A phenylalanine on a surface loop marked the binding site on the target, a DUF1883 domain-containing protein from Pseudomonadota. The starting binder, a 124-residue nanobody, met that ring with CDR1, laid CDR2 across the neighbouring strands and ran CDR3 along the loop's backbone.

Target sequence: MKFLHTREHLEEGDVVVVQCSHQCNVRLTTDTNFSRFKQGGRHEYFGGFYKMLPARIAAPSTGYWNITIDIGGGSATITHSINIIRNS

Starting nanobody: QVQLQESGGGLVQPGSSLRLSCAASGFNFNVYAMHWVRQAPGKGPEWVSSISGFGDQINYATSVKGRFSISRDNPSKTLYLQMNSLRPEDSAVYYCARARGGGPGPGGGGFEYRGQGTQVTVSS

A model of the two together, with the target as the first chain:
């Protein structure tokens, strides 16, 4: 499945804000769960399917988080932006 | 320790309304999507509705869409389910749940925590 991905260091309470041209899945995963996601397995994530954009997801803990965006298959061209509101 | 406590159930007639509440403690409530799940006797759990951590994404099961309304109040760590136009098939124990994965629909990880439930019985 095609997906967009970036890995970011986040502090607990930072807010990931995702704009997308389409309704989409936006997931925040640890490295371990991102590996499971790539393998098509069961995995834990924060976020999910967003009918209304922007998607807003608070970082659950301090550390590296994987931000993924997908439209659940298909080949549509999507445009997106990711902005992080730092809660310092 | 994660704690969830449901309330607001009761015995009502068809067409009635009820408002369920779920008090949460022991975790960062506003980070997690929350769900309502119900279980009738002899049946497996049925997902009812989900709401994202910021409350900006909401989903309903087809069977309740247009009749039920989910909401949350993050300062008070409380989740709600307004149930209107109740039908006998809505009778069940209702649980609030924190998804293992936290997503606004059925997530990848299933439901990790739930309370003791509150009974809703709709009968004439």
């Amino acid at each position: 499945m095609k997906f967009l991905h970036t890995r970011e260091h986040l502090e607990e309470g930072d807010v990931v804000v995702v704009q997308c041209s389409h309704q989409c899945n936006v997931r925040l995963t640890t490295d371990t769960n991102f590996s499971r996601f790539k393998q098509g397995g069961r995995h834990e994530y924060f976020g999910g399917f967003y009918k209304m954009l922007p998607a807003r997801i608070a970082a659950p803990s301090t550390g590296y988080w994987n931000i993924t965006i997908d439209i659940g298959g298909g080949s549509a061209t999507i445009t997106h932006s990711i902005n992080i509101i730092r809660n310092s | 320790q994660v704690q969830l406590q449901e309330s607001g159930g009761g015995l009502v007639q068809p067409g009635s309304s009820l408002r369920l509440s779920c008090a949460a403690s022991g975790f960062n409530f506003n980070v997690y999507a929350m769900h309502w799940v119900r279980q009738a006797p002899g049946k497996g759990p049925e997902w009812v509705s989900s709401i994202s951590g910021f409350g900006d994404q909401i989903n309903y099961a087809t069977s309740v869409k247009g009749r039920f309304s989910i909401s949350r109040d993050n300062p008070s760590k409380t989740l709600y389910l307004q149930m209107n136009s109740l039908r006998p098939e809505d009778s069940a124990v209702y649980y609030c749940a924190r998804a293992r994965g936290g997503g606004p629909g059925p997530g990848g990880g299933g439901f990790e925590y739930r309370g003791q439930g509150t009974q809703v019985t709709v009968s004439s």

All structures and binding effects here were computed and would need experiments to confirm them. Residues are numbered sequentially along each chain, not by an antibody scheme. Each candidate made one swap in the parent sequence, the best design up to that point.

## Candidate 1: F54E

F54E replaced a CDR2 phenylalanine that rested on target Val15, Arg56, Ile57 and Ala58. The swap compromised predicted affinity. No reliable binding mode emerged, probably because a carboxylate suited this largely nonpolar patch poorly, despite the nearby arginine.

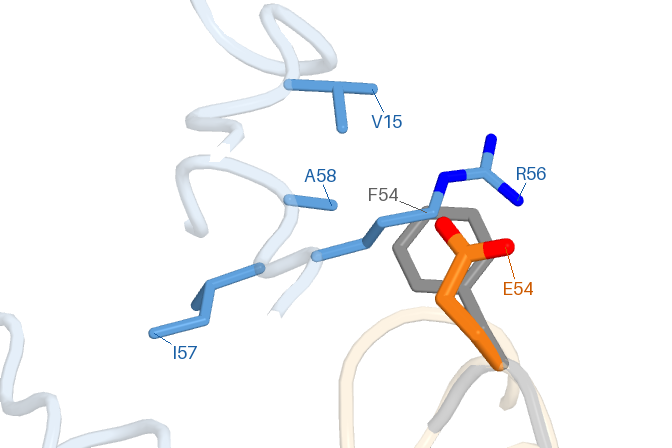
F54E overlaid on the parent's pose, with the old side chain gray, the new one orange and target Val15, Arg56, Ile57 and Ala58 blue. In every panel, a dashed line is a polar contact in that particular model; only those that persist from model to model count as bonds in the text.

## Candidate 2: G108L

In CDR3, G108L changed a glycine whose backbone hydrogen-bonded to target Tyr45. The variant was predicted to keep about the same affinity and was not adopted. Leucine found no lasting contact, which suggested that the bond was dispensable.

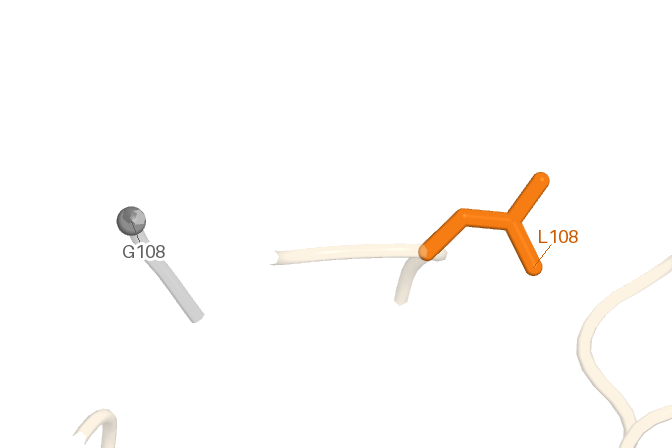
G108L, with the old binder laid onto the new pose and no target residue close enough to draw.

## Candidate 3: G101P

G101P altered a CDR3 glycine that shared a backbone hydrogen bond with target Phe46. With proline present, modelled binding appeared enhanced, and this became the parent sequence. Proline, which has no amide hydrogen to donate, lay against Phe46 instead and may have stiffened the loop. Elsewhere, binder Asp56 gained a bond to the backbone of target Arg56, while binder Arg100 lost its salt bridge to target Glu44.

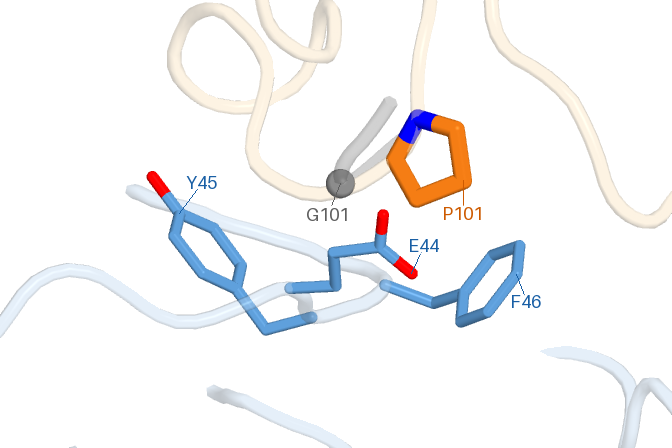
G101P beside target Glu44, Tyr45 and Phe46.

## Candidate 4: G107L

G107L enlarged a CDR3 glycine that had no stable target contact. The swap left predicted affinity about level, and the parent sequence stayed. Leucine found no partner either, so its added hydrophobic surface presumably went unused.

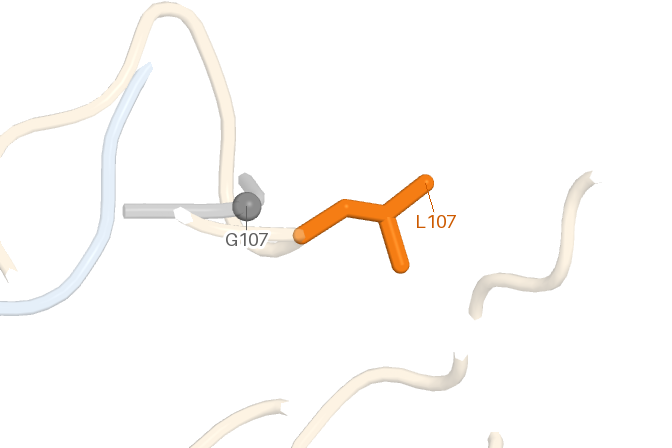
G107L, with no target residue near enough to show.

## Candidate 5: D56A

D56A trimmed the CDR2 aspartate that touched target Tyr50 and hydrogen-bonded to the backbone of target Arg56. The variant was predicted to lose much of its affinity. It could not be placed reliably on the target, suggesting that the carboxylate helped anchor CDR2.

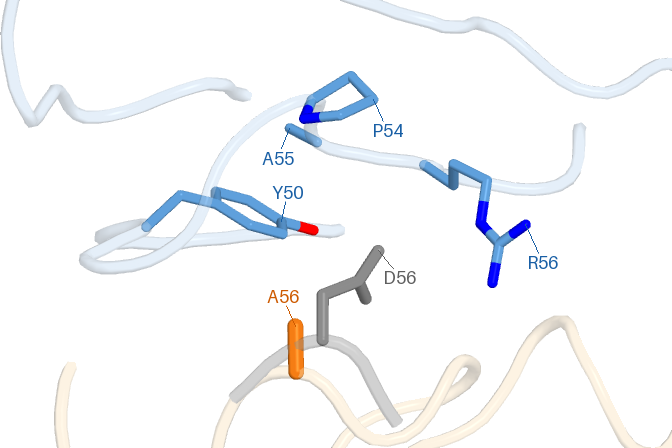
D56A among target Tyr50, Pro54, Ala55 and Arg56.

## Candidate 6: Y32I

Y32I replaced the CDR1 tyrosine lying against target Phe46. With isoleucine there, computed binding appeared greatly diminished. The complex had no dependable arrangement, perhaps because a shorter, branched side chain could not reproduce the contact between two aromatic rings.

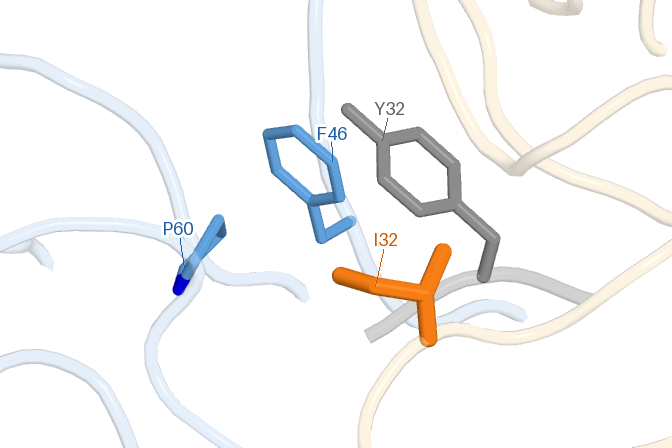
Y32I near target Phe46 and Pro60.

## Candidate 7: P104H

P104H exchanged a CDR3 proline that made no persistent target contact in the parent sequence. The swap boosted predicted affinity and was carried forward. Histidine made no firm contact either, although binder Asp56 now leaned on target Arg56. Local contacts did not explain the gain.

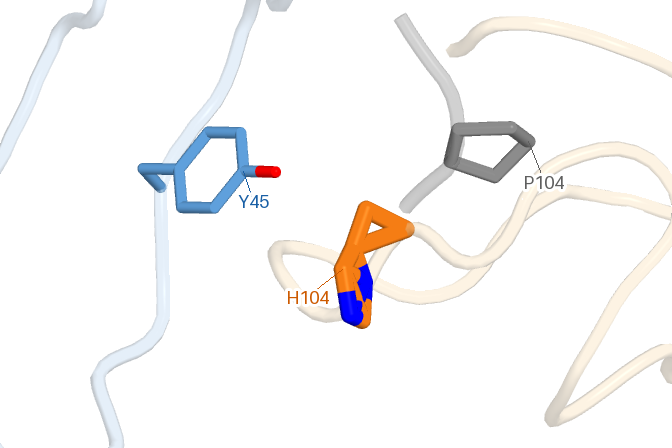
P104H with target Tyr45.

## Candidate 8: G102S

G102S added a small side chain to the CDR3 glycine that paired backbone to backbone with target Tyr45. The variant was expected to lose affinity heavily. Serine kept that hydrogen bond and also touched Tyr45, while binder Asp56 stopped leaning on target Arg56. These modest changes hardly explained the drop; the loop may have needed backbone angles that favour glycine.

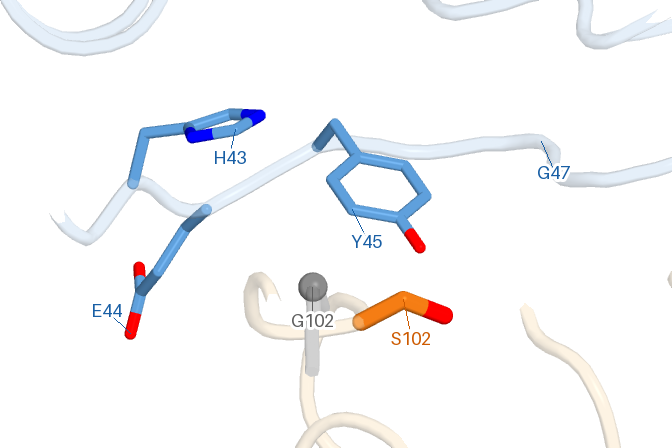
G102S beside target His43, Glu44, Tyr45 and Gly47.

## Candidate 9: F54G

F54G removed the binder ring covering target Val15, Arg56, Ile57 and Ala58, at a position whose backbone also bonded to that arginine. Without the ring, modelled binding appeared sharply diminished. No convincing pose remained, consistent with the loss of a hydrophobic anchor.

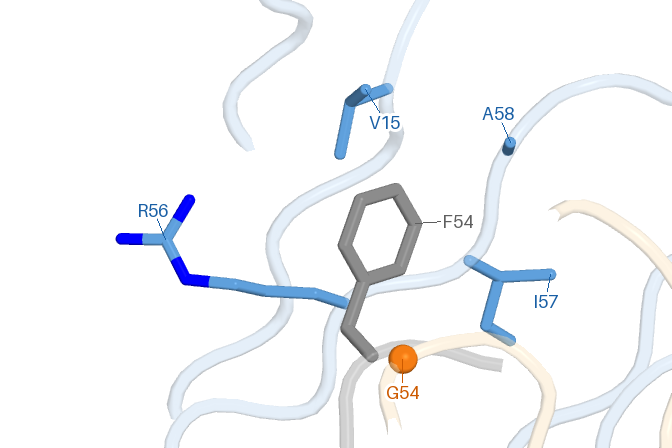
F54G facing target Val15, Arg56, Ile57 and Ala58.

## Candidate 10: P101G

P101G restored glycine where binder Pro101 touched target Glu44 and Phe46. The swap spared predicted affinity, and the parent sequence kept proline. Glycine only grazed the target loop, while CDR2 traded hydrogen bonds to target Arg56 for others to target Lys51. That trade may have compensated, or proline may have mattered less once binder His104 was present.

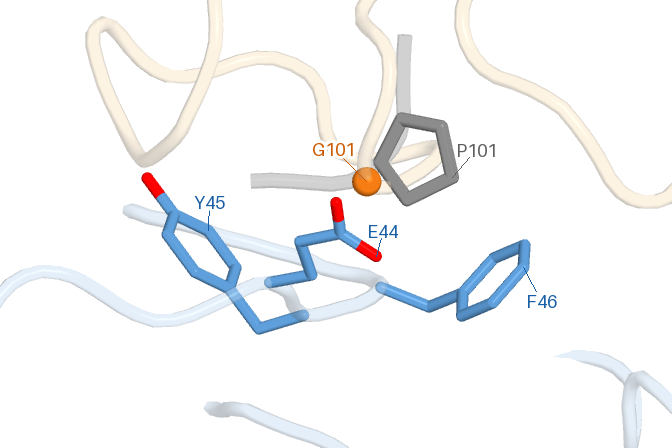
P101G beside target Glu44, Tyr45 and Phe46.

## Candidate 11: G103S

G103S changed a CDR3 glycine that just brushed target Tyr45. The variant was predicted to lose affinity. Serine held no lasting contact, leaving the cause unclear, though it may have restricted the loop's shape.

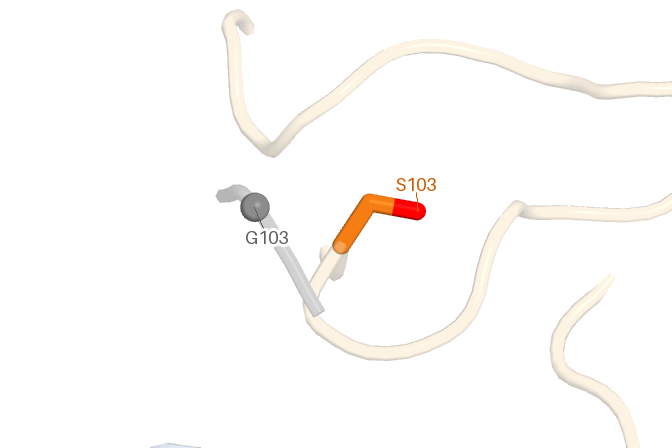
G103S, with the old binder overlaid on the new pose and no target residue within drawing range.

## Candidate 12: P101L

P101L put leucine in place of the binder proline resting on target Glu44 and Phe46. In its presence, computed binding appeared diminished. Leucine touched only Glu44, and CDR2 lost hydrogen bonds to target Arg56. Glycine had shed those bonds without penalty, so poorly accommodated bulk was the likelier cause.

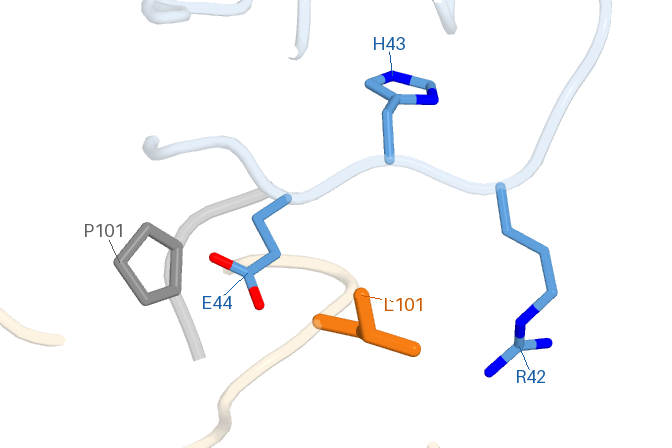
P101L near target Arg42, His43 and Glu44, with the old binder laid onto the new pose.

## Candidate 13: G102L

G102L replaced the binder glycine bonded to the backbone of target Tyr45. The swap severely compromised predicted affinity. That bond vanished, leucine met target Glu44, and binder Gly103 paired with target His43, as though the side chain had pushed CDR3 out of register.

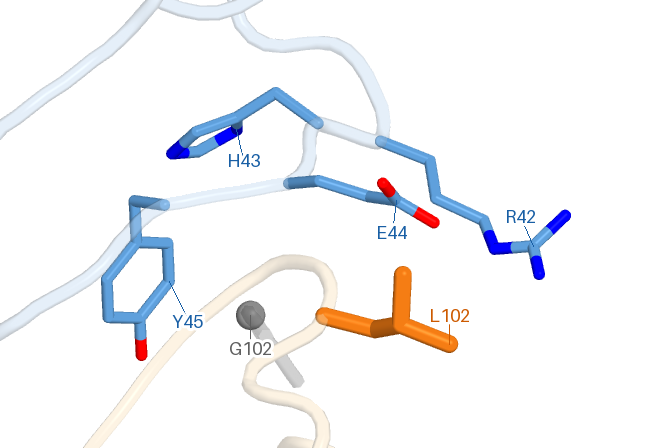
G102L alongside target Arg42, His43, Glu44 and Tyr45.

## Candidate 14: Q57E

Q57E placed a negative charge where a CDR2 glutamine touched target Tyr50 and Lys51 and bonded to the lysine's backbone. The variant was predicted to gain substantial affinity and became the parent sequence. Glutamate kept those contacts, reached target Phe49 and formed a salt bridge with Lys51, while binder Ile58 and Asn59 gained hydrogen bonds to the same lysine. Adding a complementary charge with almost no change in shape probably accounted for the gain.

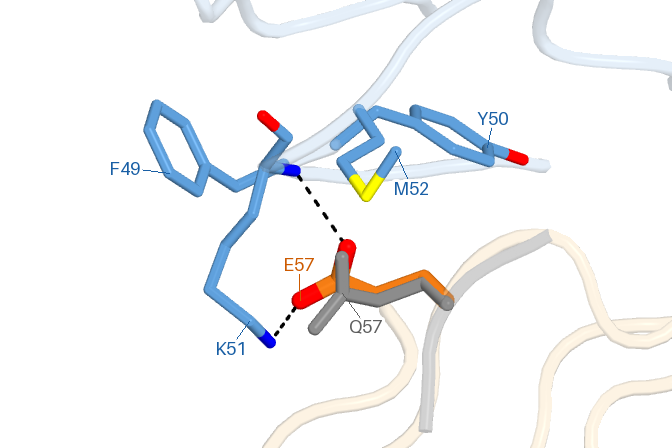
Q57E with target Phe49, Tyr50, Lys51 and Met52.

## Candidate 15: P101K

P101K introduced lysine where binder Pro101 sat against target Phe46. With this swap, modelled binding appeared much diminished. Lysine touched target Glu44 without forming a salt bridge, and binder Gly102 lost its bonds to target Tyr45. A long side chain again seemed to disturb the fit.

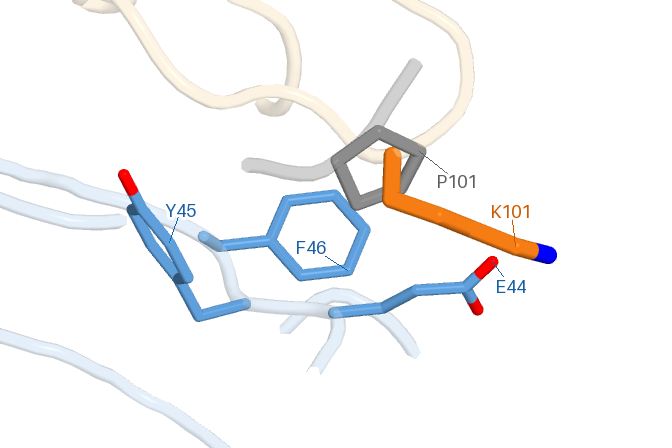
P101K near target Glu44, Tyr45 and Phe46.

## Candidate 16: D56W

D56W replaced the binder aspartate that by now touched target Tyr50, Ala55 and Arg56, holding the arginine through a hydrogen bond and a salt bridge. The swap badly compromised computed affinity. Tryptophan settled on target Met52 instead, and binder Glu57 lost its salt bridge to target Lys51. As alanine had also fared poorly, the missing carboxylate probably mattered beyond any crowding.

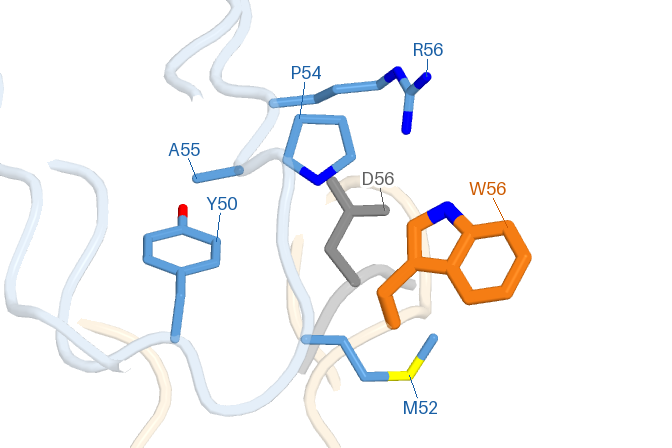
D56W among target Tyr50, Met52, Pro54, Ala55 and Arg56.

## Candidate 17: F54Q

F54Q substituted a neutral amide for the binder ring on target Val15, Arg56, Ile57 and Ala58. The variant was expected to lose a great deal of affinity. Its placement was uncertain, as with glutamate and glycine, again implying that this patch needed a large nonpolar partner.

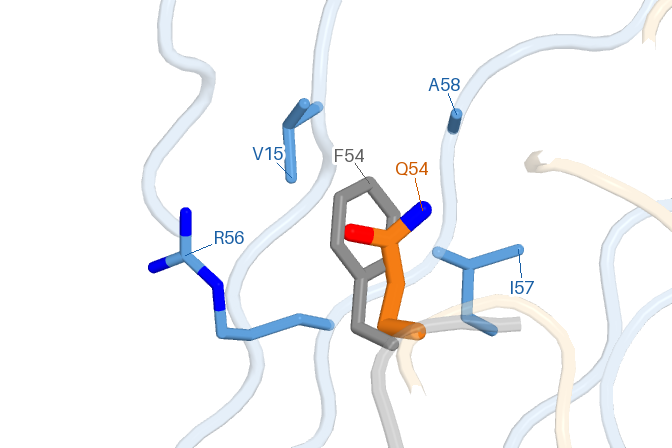
F54Q facing target Val15, Arg56, Ile57 and Ala58.

## Candidate 18: G102I

G102I put a branched residue where the binder's glycine backbone hydrogen-bonded to target Tyr45. In its presence, predicted binding appeared far weaker. Isoleucine merely skimmed target Arg42, His43 and Glu44, while binder Pro101 and Gly103 paired with target Tyr45 and His43, respectively. CDR3 had apparently slipped, much as with leucine.

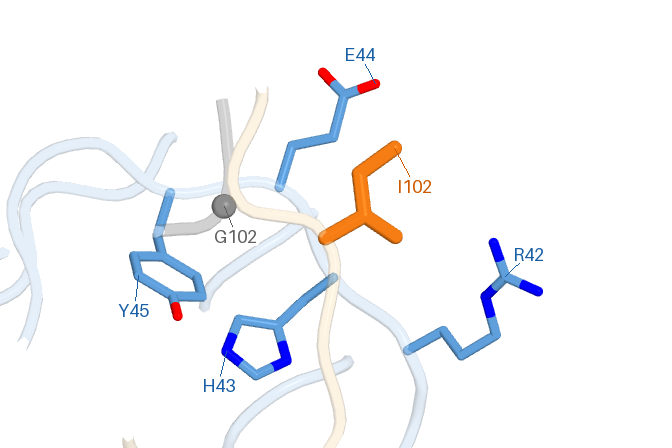
G102I alongside target Arg42, His43, Glu44 and Tyr45.

## Candidate 19: S52R

S52R lengthened a CDR2 serine in faint contact with target Tyr50. The swap compromised predicted affinity. Arginine lay against Tyr50 and bonded to the backbone of target Gly47 and Phe49, but the nanobody shifted, and binder Phe54 and Asp56 lost hydrogen bonds to target Arg56. The new contacts seemingly did not repay that displacement.

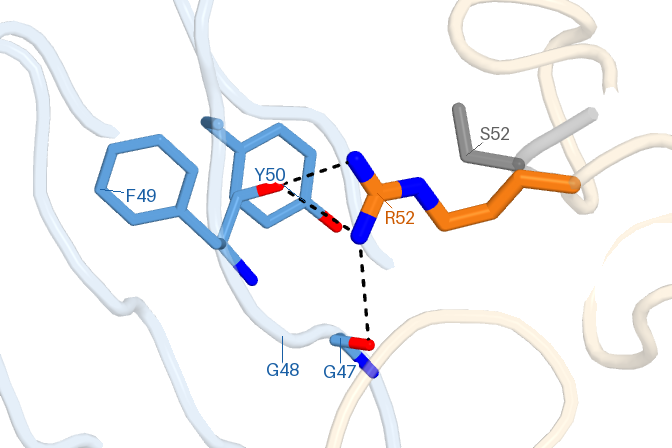
S52R with target Gly47, Gly48, Phe49 and Tyr50.

## What the predictions favoured

The best design was candidate 14, carrying Q57E/G101P/P104H. It had a confidently modelled interface and was predicted to bind far better than the starting nanobody.

Final nanobody: QVQLQESGGGLVQPGSSLRLSCAASGFNFNVYAMHWVRQAPGKGPEWVSSISGFGDEINYATSVKGRFSISRDNPSKTLYLQMNSLRPEDSAVYYCARARPGGHGPGGGGFEYRGQGTQVTVSS

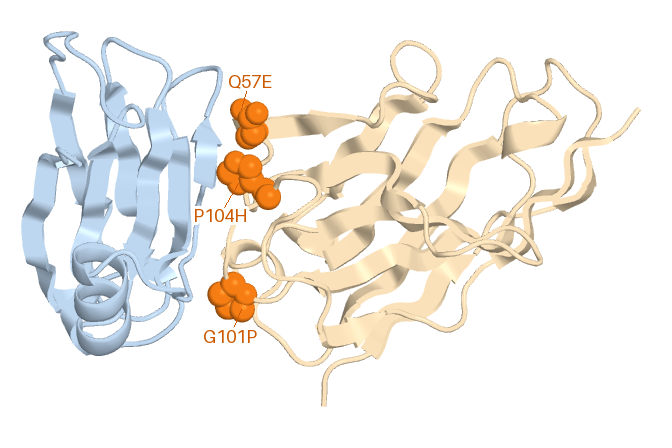
The final complex, with the target pale blue, the binder pale orange and the Q57E/G101P/P104H side chains as orange spheres.

In CDR2, the predictions favoured a hydrophobic anchor beside two acids: binder Phe54 on the target patch around Val15 and Ile57, binder Asp56 against target Arg56, and binder Glu57 against target Lys51. Negative charge suited positions 56 and 57, but could not stand in for the ring at 54.

Around target Phe46, they favoured the binder's aromatic Tyr32 and a compact residue at 101, with proline ahead of glycine in one background and level in another. Binder positions 102 and 103 did best as glycine, especially 102, whose backbone paired with target Tyr45. Histidine was preferred to proline at 104, and in the final model it touched target Gly47, Gly48 and Tyr50 and bonded to the nearby backbone.

Leucine at binder position 107 or 108 offered no predicted benefit. The predictions argued against removing the binder's aromatic anchors or Asp56, placing long side chains at 52 or 101, and adding even a small one at 102 or 103.